# Mutating a minibinder against a tail assembly chaperone

The target is a tail assembly chaperone.

Target sequence: MEAIKLDIDTAVKLINDAIEERGEDYVYPKEPGRDCLYVHTDSVWDPDEEEYVYSEGTTPGCLVGLAFAKAGVPLEEFAPFEGSDAEALIDGFEAKGIVTDVDPKVKNLLYRAQFLQDSGSSWGQARKAAYAESLGCNPDGTMIDGN

Starting binder sequence: GRPLSPERRADVEEVIRFIREHPDEFAALGADAEEMVAAIEASLDDSRAVHELIGALLDHLRRNVSSKEDEEFYRRAKAEFGRVLRSRAERRAQ

Folding the sequences together gives this model.
């Protein structure tokens, strides 16, 4: 696949497309005590290594996972980054040539949206707050009128 | 359960030290440092239980973030707790 240029317009489109698929009111069913999953998979506790082992995933999971999957990122590319936040995921994708030209505001935007999702916000609420905080705009792309 | 290995025991001791060194910051996130340490120390005989407890503590901290200062500390705590909250992807056969 060609690398994804991760500028603001692209990131907004990816987030909007993911939310359109699952709905603004969708609340990601994050497992208590664990991070969200970019790709839904099974996990098993390894008592010898004292860590969780994730199987190969089959469906896009959380907001960031679905956004990149809809952009064409193969699901197997997420596995090394399960348990990492969206900033680490984006850094890893950049190092692997999956994304290029990463706008620093996009890293913040996706981190914020993931953080709010993992705190229990619906995807619509997460988008609204993340767009306001990282981009200064409303969900429809218009600038926030000073408040 | 299975007690912590020496390596994971050392990681947990570093987490405990971090908690003890930042009682005011944890209090701002709704967590009492002495209670957190006591709960962790009570679970040392079960490596999975310690992992689950530390994960649950992080969830609690995240829910209580309400300022940029709180969020910055949360990021530090997550990095430190990450010493214990280990995971890996199953390797594919070639």
């Amino acid at each position: 696949m060609e690398a994804i240029k991760l500028d603001i317009d692209t990131a907004v489109k990816l987030i909007n497309d993911a939310i359109e698929e699952r709905g603004e009111d969708y609340v990601y069913p994050k497992e208590p005590g664990r991070d969200c999953l970019y790709v839904h998979t099974d996990s098993v506790w390894d008592p010898d290594e004292e860590e969780y082992v994730y199987s190969e995933g089959t469906t896009p999971g959380c907001l960031v996972g679905l956004a990149f999957a809809k952009a064409g990122v193969p699901l197997e590319e997420f596995a090394p980054f399960e348990g990492s936040d969206a900033e680490a995921l984006i850094d890893g994708f950049e190092a692997k040539g999956i994304v290029t030209d990463v706008d620093p505001k996009v890293k913040n935007l996706l981190y914020r949206a993931q953080f709010l999702q993992d705190s229990g916000s619906s995807w619509g609420q997460a988008r609204k707050a993340a767009y306001a905080e990282s981009l200064g705009c409303n969900p429809d792309g218009t600038m926030i009128d000073g408040n | 359960g299975r007690p912590l290995s020496p390596e994971r025991r050392a990681d947990v001791e570093e987490v405990i030290r971090f908690i003890r060194e930042h009682p005011d910051e944890f209090a701002a996130l709704g967590a009492d440092a002495e209670e957190m340490v006591a709960a962790i120390e009570a679970s040392l005989d079960d490596s999975r239980a310690v992992h689950e407890l530390i994960g649950a503590l992080l969830d609690h901290l995240r829910r209580n973030v309400s300022s940029k200062e709180d969020e910055e500390f949360y990021r530090r705590a997550k990095a430190e707790f990450g010493r214990v909250l280990r995971s890996r992807a199953e390797r594919r056969a070639q």

All structures and binding effects described here come from computation rather than measurement.

## Mutant 1

In the binder, arginine 62 goes to lysine and serine 66 to arginine. Arg62 pairs with target Asp35, rests against Phe115 and Asp118, and hydrogen-bonds to the Asp118 backbone; Ser66 has no stable partner. The predicted verdict is that binding worsens.

Lys62 pairs with target Asp118 but loses Asp35 and the backbone bond, while Arg66 finds nothing. Lysine probably cannot reproduce arginine's spread of hydrogen bonds. The starting design remains the parent.

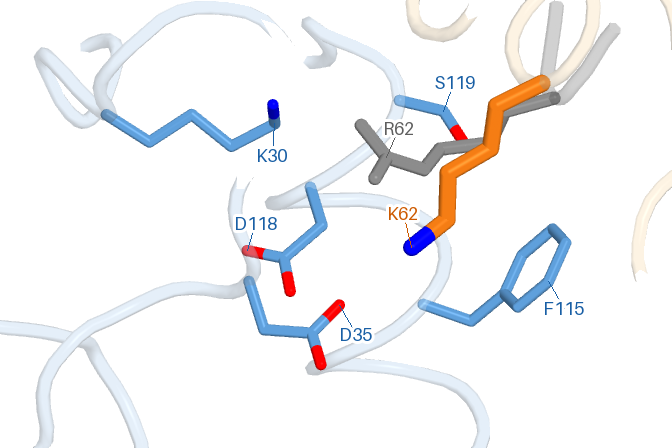
Arginine 62 to lysine, with the old side chain gray, the new one orange, and target residues including Asp35, Phe115 and Asp118 blue. Each close-up shows one of several predicted models, with close polar atoms joined by dashes; the description keeps to bonds found in a majority of the models.

## Mutant 2

The mutations are arginine 2 to serine, glutamate 52 to asparagine, tyrosine 74 to glutamate and arginine 75 to lysine. On the target, the originals touch Pro47/Asp48, Tyr52, Phe115 and Glu87/Tyr111, respectively. Versus the parent, this is probably the weaker binder.

The pose shifts. Asn52 still bonds to target Tyr52 and reaches Pro32, but the other three positions largely disengage, which plausibly outweighs that gain.

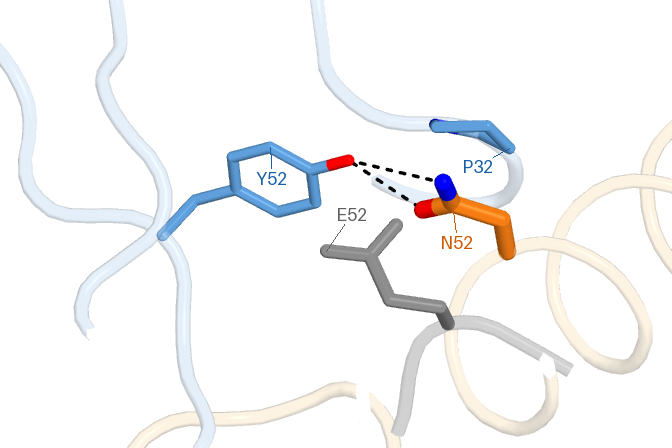
Glutamate 52 to asparagine, beside target Pro32 and Tyr52.

## Mutant 3

Here serine 47 goes to alanine, arginine 48 to tyrosine, arginine 86 to methionine and serine 87 to asparagine. The originals engage the target's strands at Glu50, Trp45/Tyr52, Glu51/Tyr52 and Tyr52/Tyr54, respectively. The modelled complex seems more loosely bound.

Met86 loses the salt bridge to target Glu51, and binder positions 86 and 88 both lose backbone pairing with target Tyr52. A disturbed strand pairing is the likely cost.

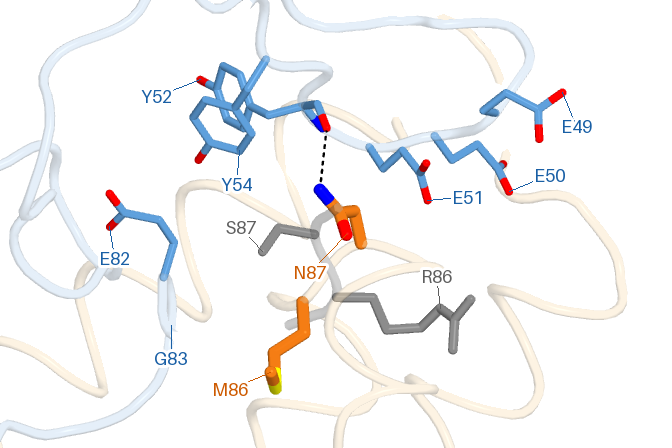
Serine 87 to asparagine and arginine 86 to methionine, near target Glu51, Tyr52, Tyr54 and Gly83.

## Mutant 4

This mutant takes serine 5 to histidine, histidine 51 to phenylalanine, aspartate 59 to tyrosine and arginine 62 to glutamine. Their respective target partners are Glu50, Trp45/Tyr52, Lys30/Gly33 and Asp35/Phe115/Asp118. Placed in the parent, these mutations shift predicted binding sharply for the worse.

No reliable pose emerges. Removing the salt bridges at binder positions 59 and 62 may contribute, though no mutation can be singled out.

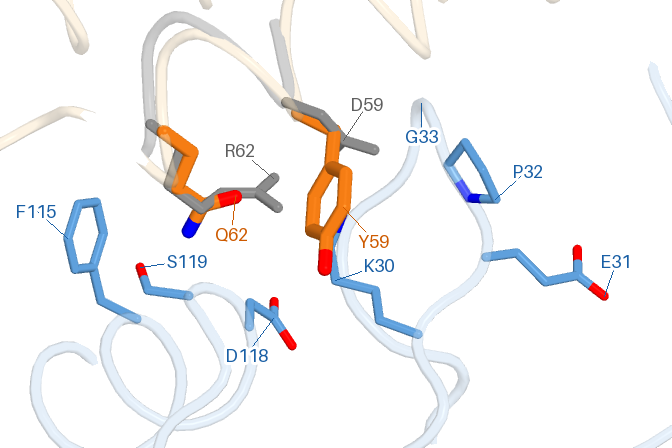
Arginine 62 to glutamine and aspartate 59 to tyrosine, with target Lys30, Gly33, Phe115 and Asp118.

## Mutant 5

We change arginine 8 to methionine, glutamate 52 to lysine, lysine 78 to asparagine and arginine 86 to lysine. In that order, the originals contact target Glu50, Tyr52, Asp35 and Glu51/Tyr52. The computed verdict is much worse binding.

The binder cannot be placed with confidence. Asn78 cannot form a salt bridge with target Asp35, and the charge reversal at binder position 52 may add to the damage.

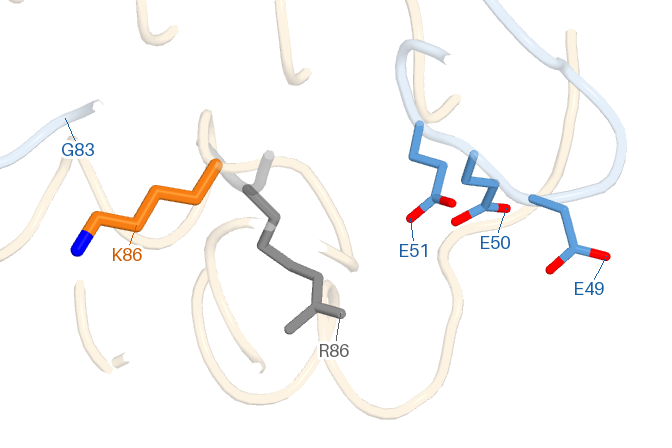
Arginine 86 to lysine, near target Glu49, Glu50 and Glu51.

## Mutant 6

Glutamate 71 goes to glycine, arginines 75 and 88 to glutamate, and arginine 92 to tryptophan. The first three form salt bridges with target Arg112, Glu87 and Asp46/Glu51, while Arg92 lies against target Glu76. Compared with the parent, this is predicted to be a far weaker binder.

There is no dependable pose to inspect, but putting acids where arginines faced acids probably turns attraction into repulsion.

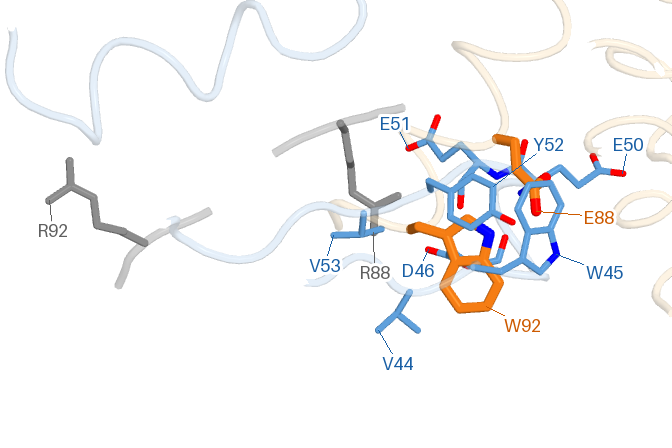
Arginine 88 to glutamate and arginine 92 to tryptophan, overlaid on the parent's pose, with target Asp46, Glu51 and Val53.

## Mutant 7

The mutations are arginine 2 to glutamine, glutamate 71 to arginine, arginine 75 to alanine and glutamate 90 to lysine. The first three pair with target Asp48, Arg112 and Glu87; Glu90 bonds backbone to backbone with target Tyr54. With these changes, the predicted complex looks more loosely bound.

All three salt bridges disappear, and binder Tyr74 leaves target Phe115. Lys90 keeps its backbone bond and adds target Val53, so the other mutations seem likelier culprits.

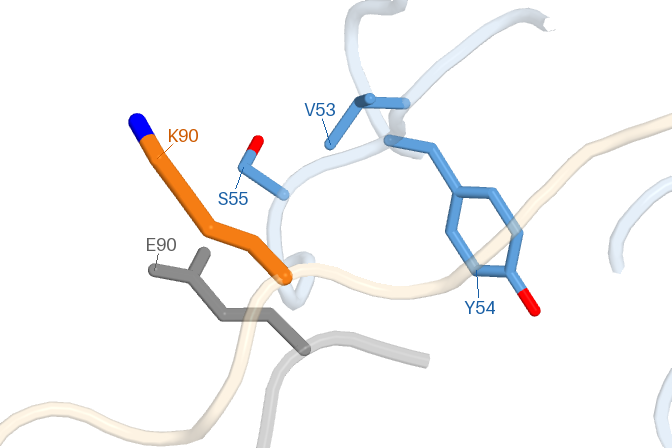
Glutamate 90 to lysine, alongside target Val53, Tyr54 and Ser55.

## Mutant 8

In the binder's fourth helix, glycine 55 goes to proline and aspartate 59 to tyrosine. Gly55 grazes target Gly33, while Asp59 bonds to that residue's backbone and pairs with target Lys30. Together, the mutations shift computed binding very unfavorably.

The pose becomes uncertain. Proline may distort the helix, and tyrosine replaces a compact charge with a bulky ring; either could be responsible.

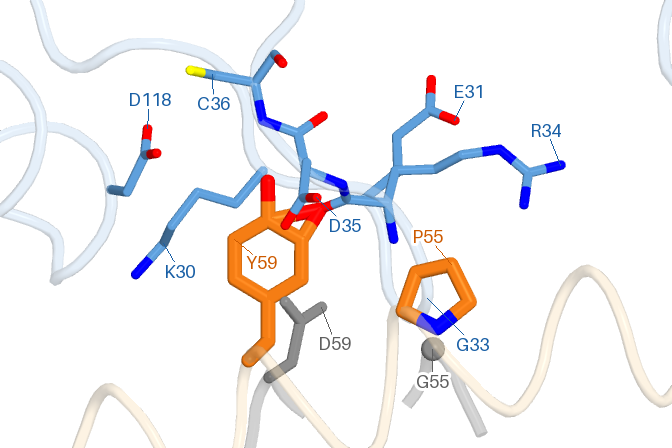
Aspartate 59 to tyrosine and glycine 55 to proline, near target Lys30, Gly33 and Arg34.

## Mutant 9

Here alanine 56 goes to glutamate, serine 87 to asparagine, and both glutamate 90 and arginine 91 to alanine. Ala56 skims target Gly33, Ser87 rests on target Tyr52 and Tyr54, Glu90 pairs with the Tyr54 backbone, and Arg91 has no lasting contact. The predicted verdict is improved binding, and this becomes the parent.

Glu56 now sits against target Gly33, while Asn87 and Ala90 preserve the old contacts. That extra packing may help, but the contacts do not clearly explain the gain. Asn87 also appears in mutant 3, so it guarantees nothing alone.

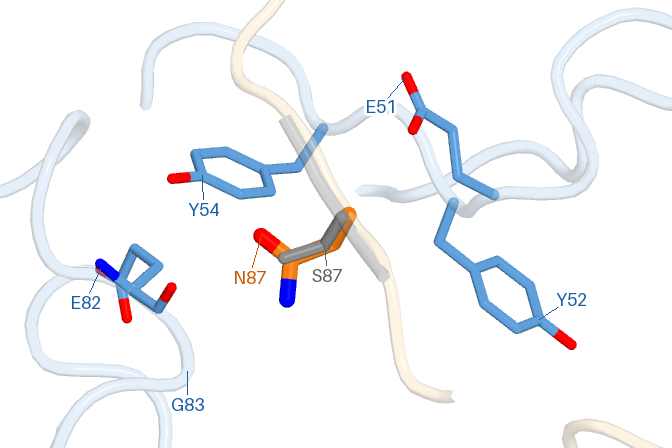
Serine 87 to asparagine, among target Tyr52, Tyr54 and Glu82.

## Mutant 10

We change arginine 48 to methionine and histidine 51 to tryptophan. Both originals lean on target Trp45 and contact Tyr52, the arginine through a hydrogen bond. Versus the parent, this is predicted to be the stronger binder, and both mutations are carried forward.

Met48 keeps target Trp45 but gives up the hydrogen bond. Trp51 covers both target aromatics and reaches Arg34, which also gains a salt bridge to binder Glu52. The larger ring probably fills this patch better, although methionine may share the credit.

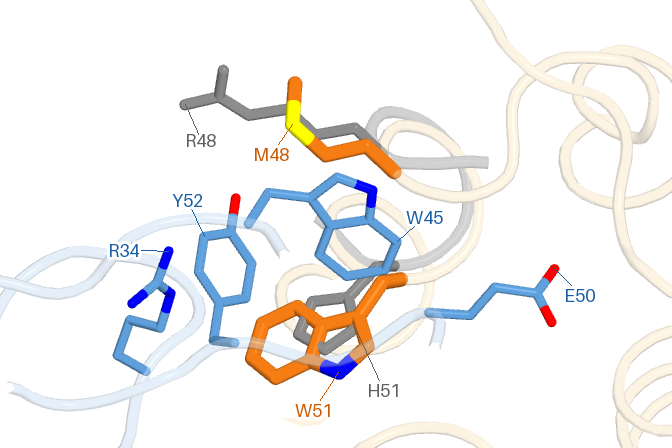
Histidine 51 to tryptophan and arginine 48 to methionine, with target Arg34, Trp45 and Tyr52.

## Mutant 11

Arginines 8 and 62 go to histidine, and glutamates 52 and 71 to aspartate. The arginines touch target Glu50 and Phe115/Asp118; the glutamates pair with target Arg34 and Arg112. The modelled complex seems far more loosely bound.

No convincing pose is found. Every replacement is shorter, and histidine is mostly neutral, so lost reach and charge are plausible causes.

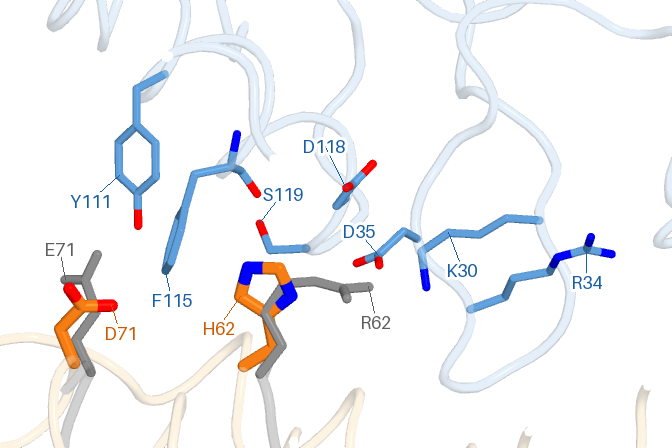
Arginine 62 to histidine and glutamate 71 to aspartate, near target Tyr111, Phe115 and Asp118.

## Mutant 12

This mutant takes arginine 88 to alanine and arginine 92 to lysine. Arg88 bridges target Asp46 and Glu51, lies on Val53 and pairs with the Tyr52 and Tyr54 backbones; Arg92 touches target Glu76. In the parent, these mutations shift expected binding steeply downward.

The binding geometry is unresolved. Lysine preserves the charge at 92, making the loss of the Arg88 side chain the stronger suspect.

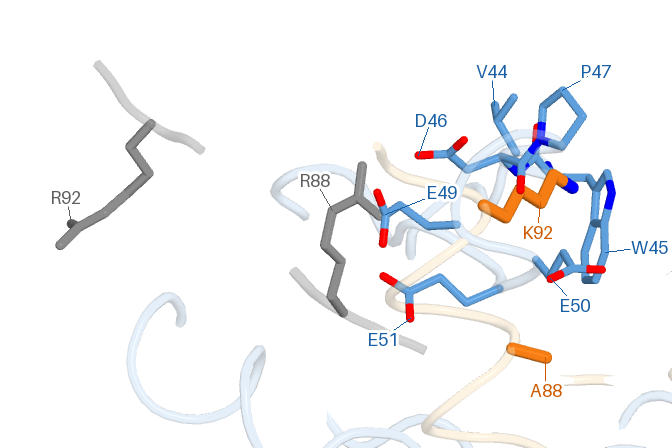
Arginine 88 to alanine and arginine 92 to lysine, overlaid on the parent's pose, with target Trp45, Asp46 and Glu51.

## Mutant 13

Arginine 2 goes to histidine and arginine 88 to valine. Arg2 contacts target Pro47 and Asp48, while Arg88 holds target Asp46, Glu51 and the adjoining strand. Binding, by prediction, worsens greatly.

His2 retains only target Pro47. Val88 merely brushes target Tyr52, with which binder Arg86 and Asn87 also lose contacts. Valine suits strands, so strand propensity at 88 apparently cannot replace arginine's reach and charge, though His2 may also cost something.

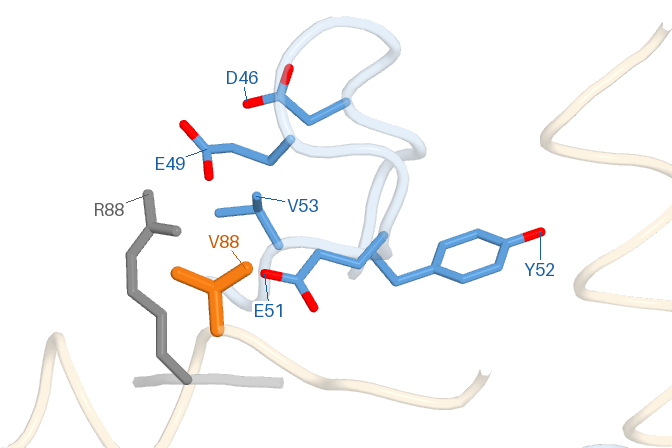
Arginine 88 to valine, beside target Asp46, Glu51 and Tyr52.

## Mutant 14

The mutations are serine 47 to alanine, tryptophan 51 to histidine, arginine 62 to serine and alanine 90 to glutamate. Their respective target partners are Glu50, Arg34/Trp45/Tyr52, Phe115/Asp118 and Tyr54. Against the parent, this is expected to be much the weaker binder.

Target Arg34 loses both its ring contact and its bridge to binder Glu52, and Ser62 touches target Phe115 but misses Asp118. Undoing parts of two earlier gains while shortening residue 62 probably explains the drop.

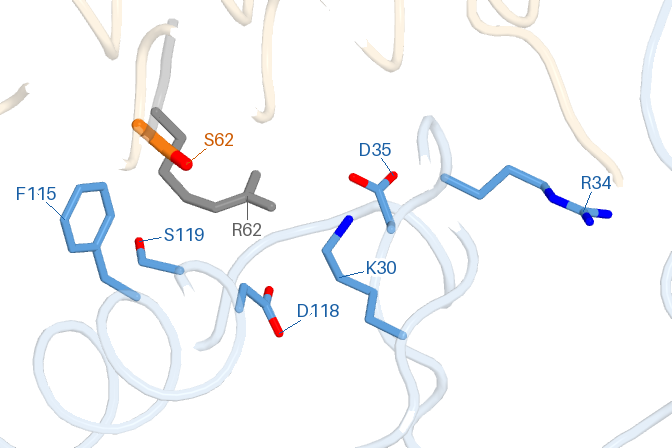
Arginine 62 to serine, with target Asp35, Phe115 and Asp118.

## Mutant 15

We change arginine 8 to histidine and glycine 55 to threonine. Arg8 rests against target Glu50, and Gly55 only just meets target Gly33. With this pair, the computed complex seems much more loosely bound.

Its arrangement is too uncertain to read. Both mutants that enlarge Gly55 fare badly, suggesting little room beside the target loop, but neither isolates that change.

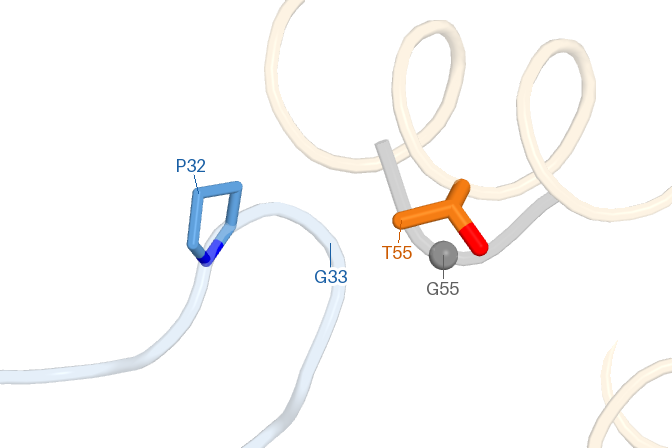
Glycine 55 to threonine, next to target Pro32 and Gly33.

## What the target wants

The best predicted design is mutant 10, which also carries the mutations of mutant 9.

Final binder sequence: GRPLSPERRADVEEVIRFIREHPDEFAALGADAEEMVAAIEASLDDSMAVWELIGELLDHLRRNVSSKEDEEFYRRAKAEFGRVLRNRAAARAQ

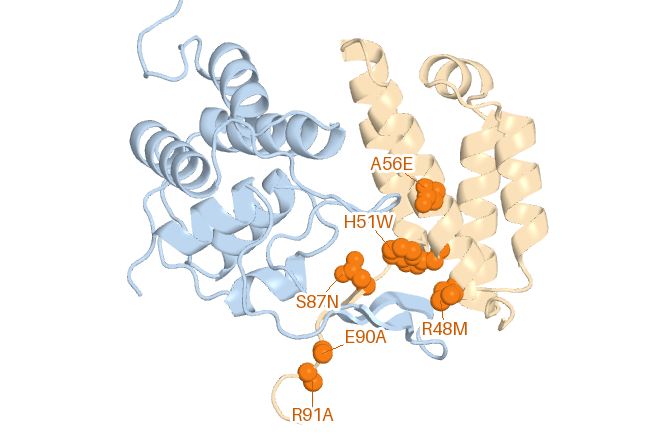
The final complex, with the target pale blue, the binder pale orange and side chains that differ from the start as orange spheres.

The predictions favor a binder whose residues 86 to 90 pair with the backbone of target Tyr52 and Tyr54, with arginine at 88 reaching target Asp46 and Glu51. On the fourth helix, they favor methionine at 48 with tryptophan at 51 over the target's aromatic patch, glutamate at 52 for target Arg34, and arginine at 62 against target Phe115 and Asp118. Binder Tyr74 also covers Phe115, and Glu56 adds packing at target Gly33.

Around these, the preferred designs keep complementary charges: binder Arg2, Arg75 and Lys78 meet target Asp48, Glu87 and Asp35, while binder Asp59 and Glu71 meet target Lys30 and Arg112.

Because every mutant combines changes, these individual roles are inferences. Still, the predictions argue against shortening or reversing the paired charges, replacing binder Arg8, Arg62 or Arg88, adding bulk at binder positions 55 and 59, or disturbing the strand pairing.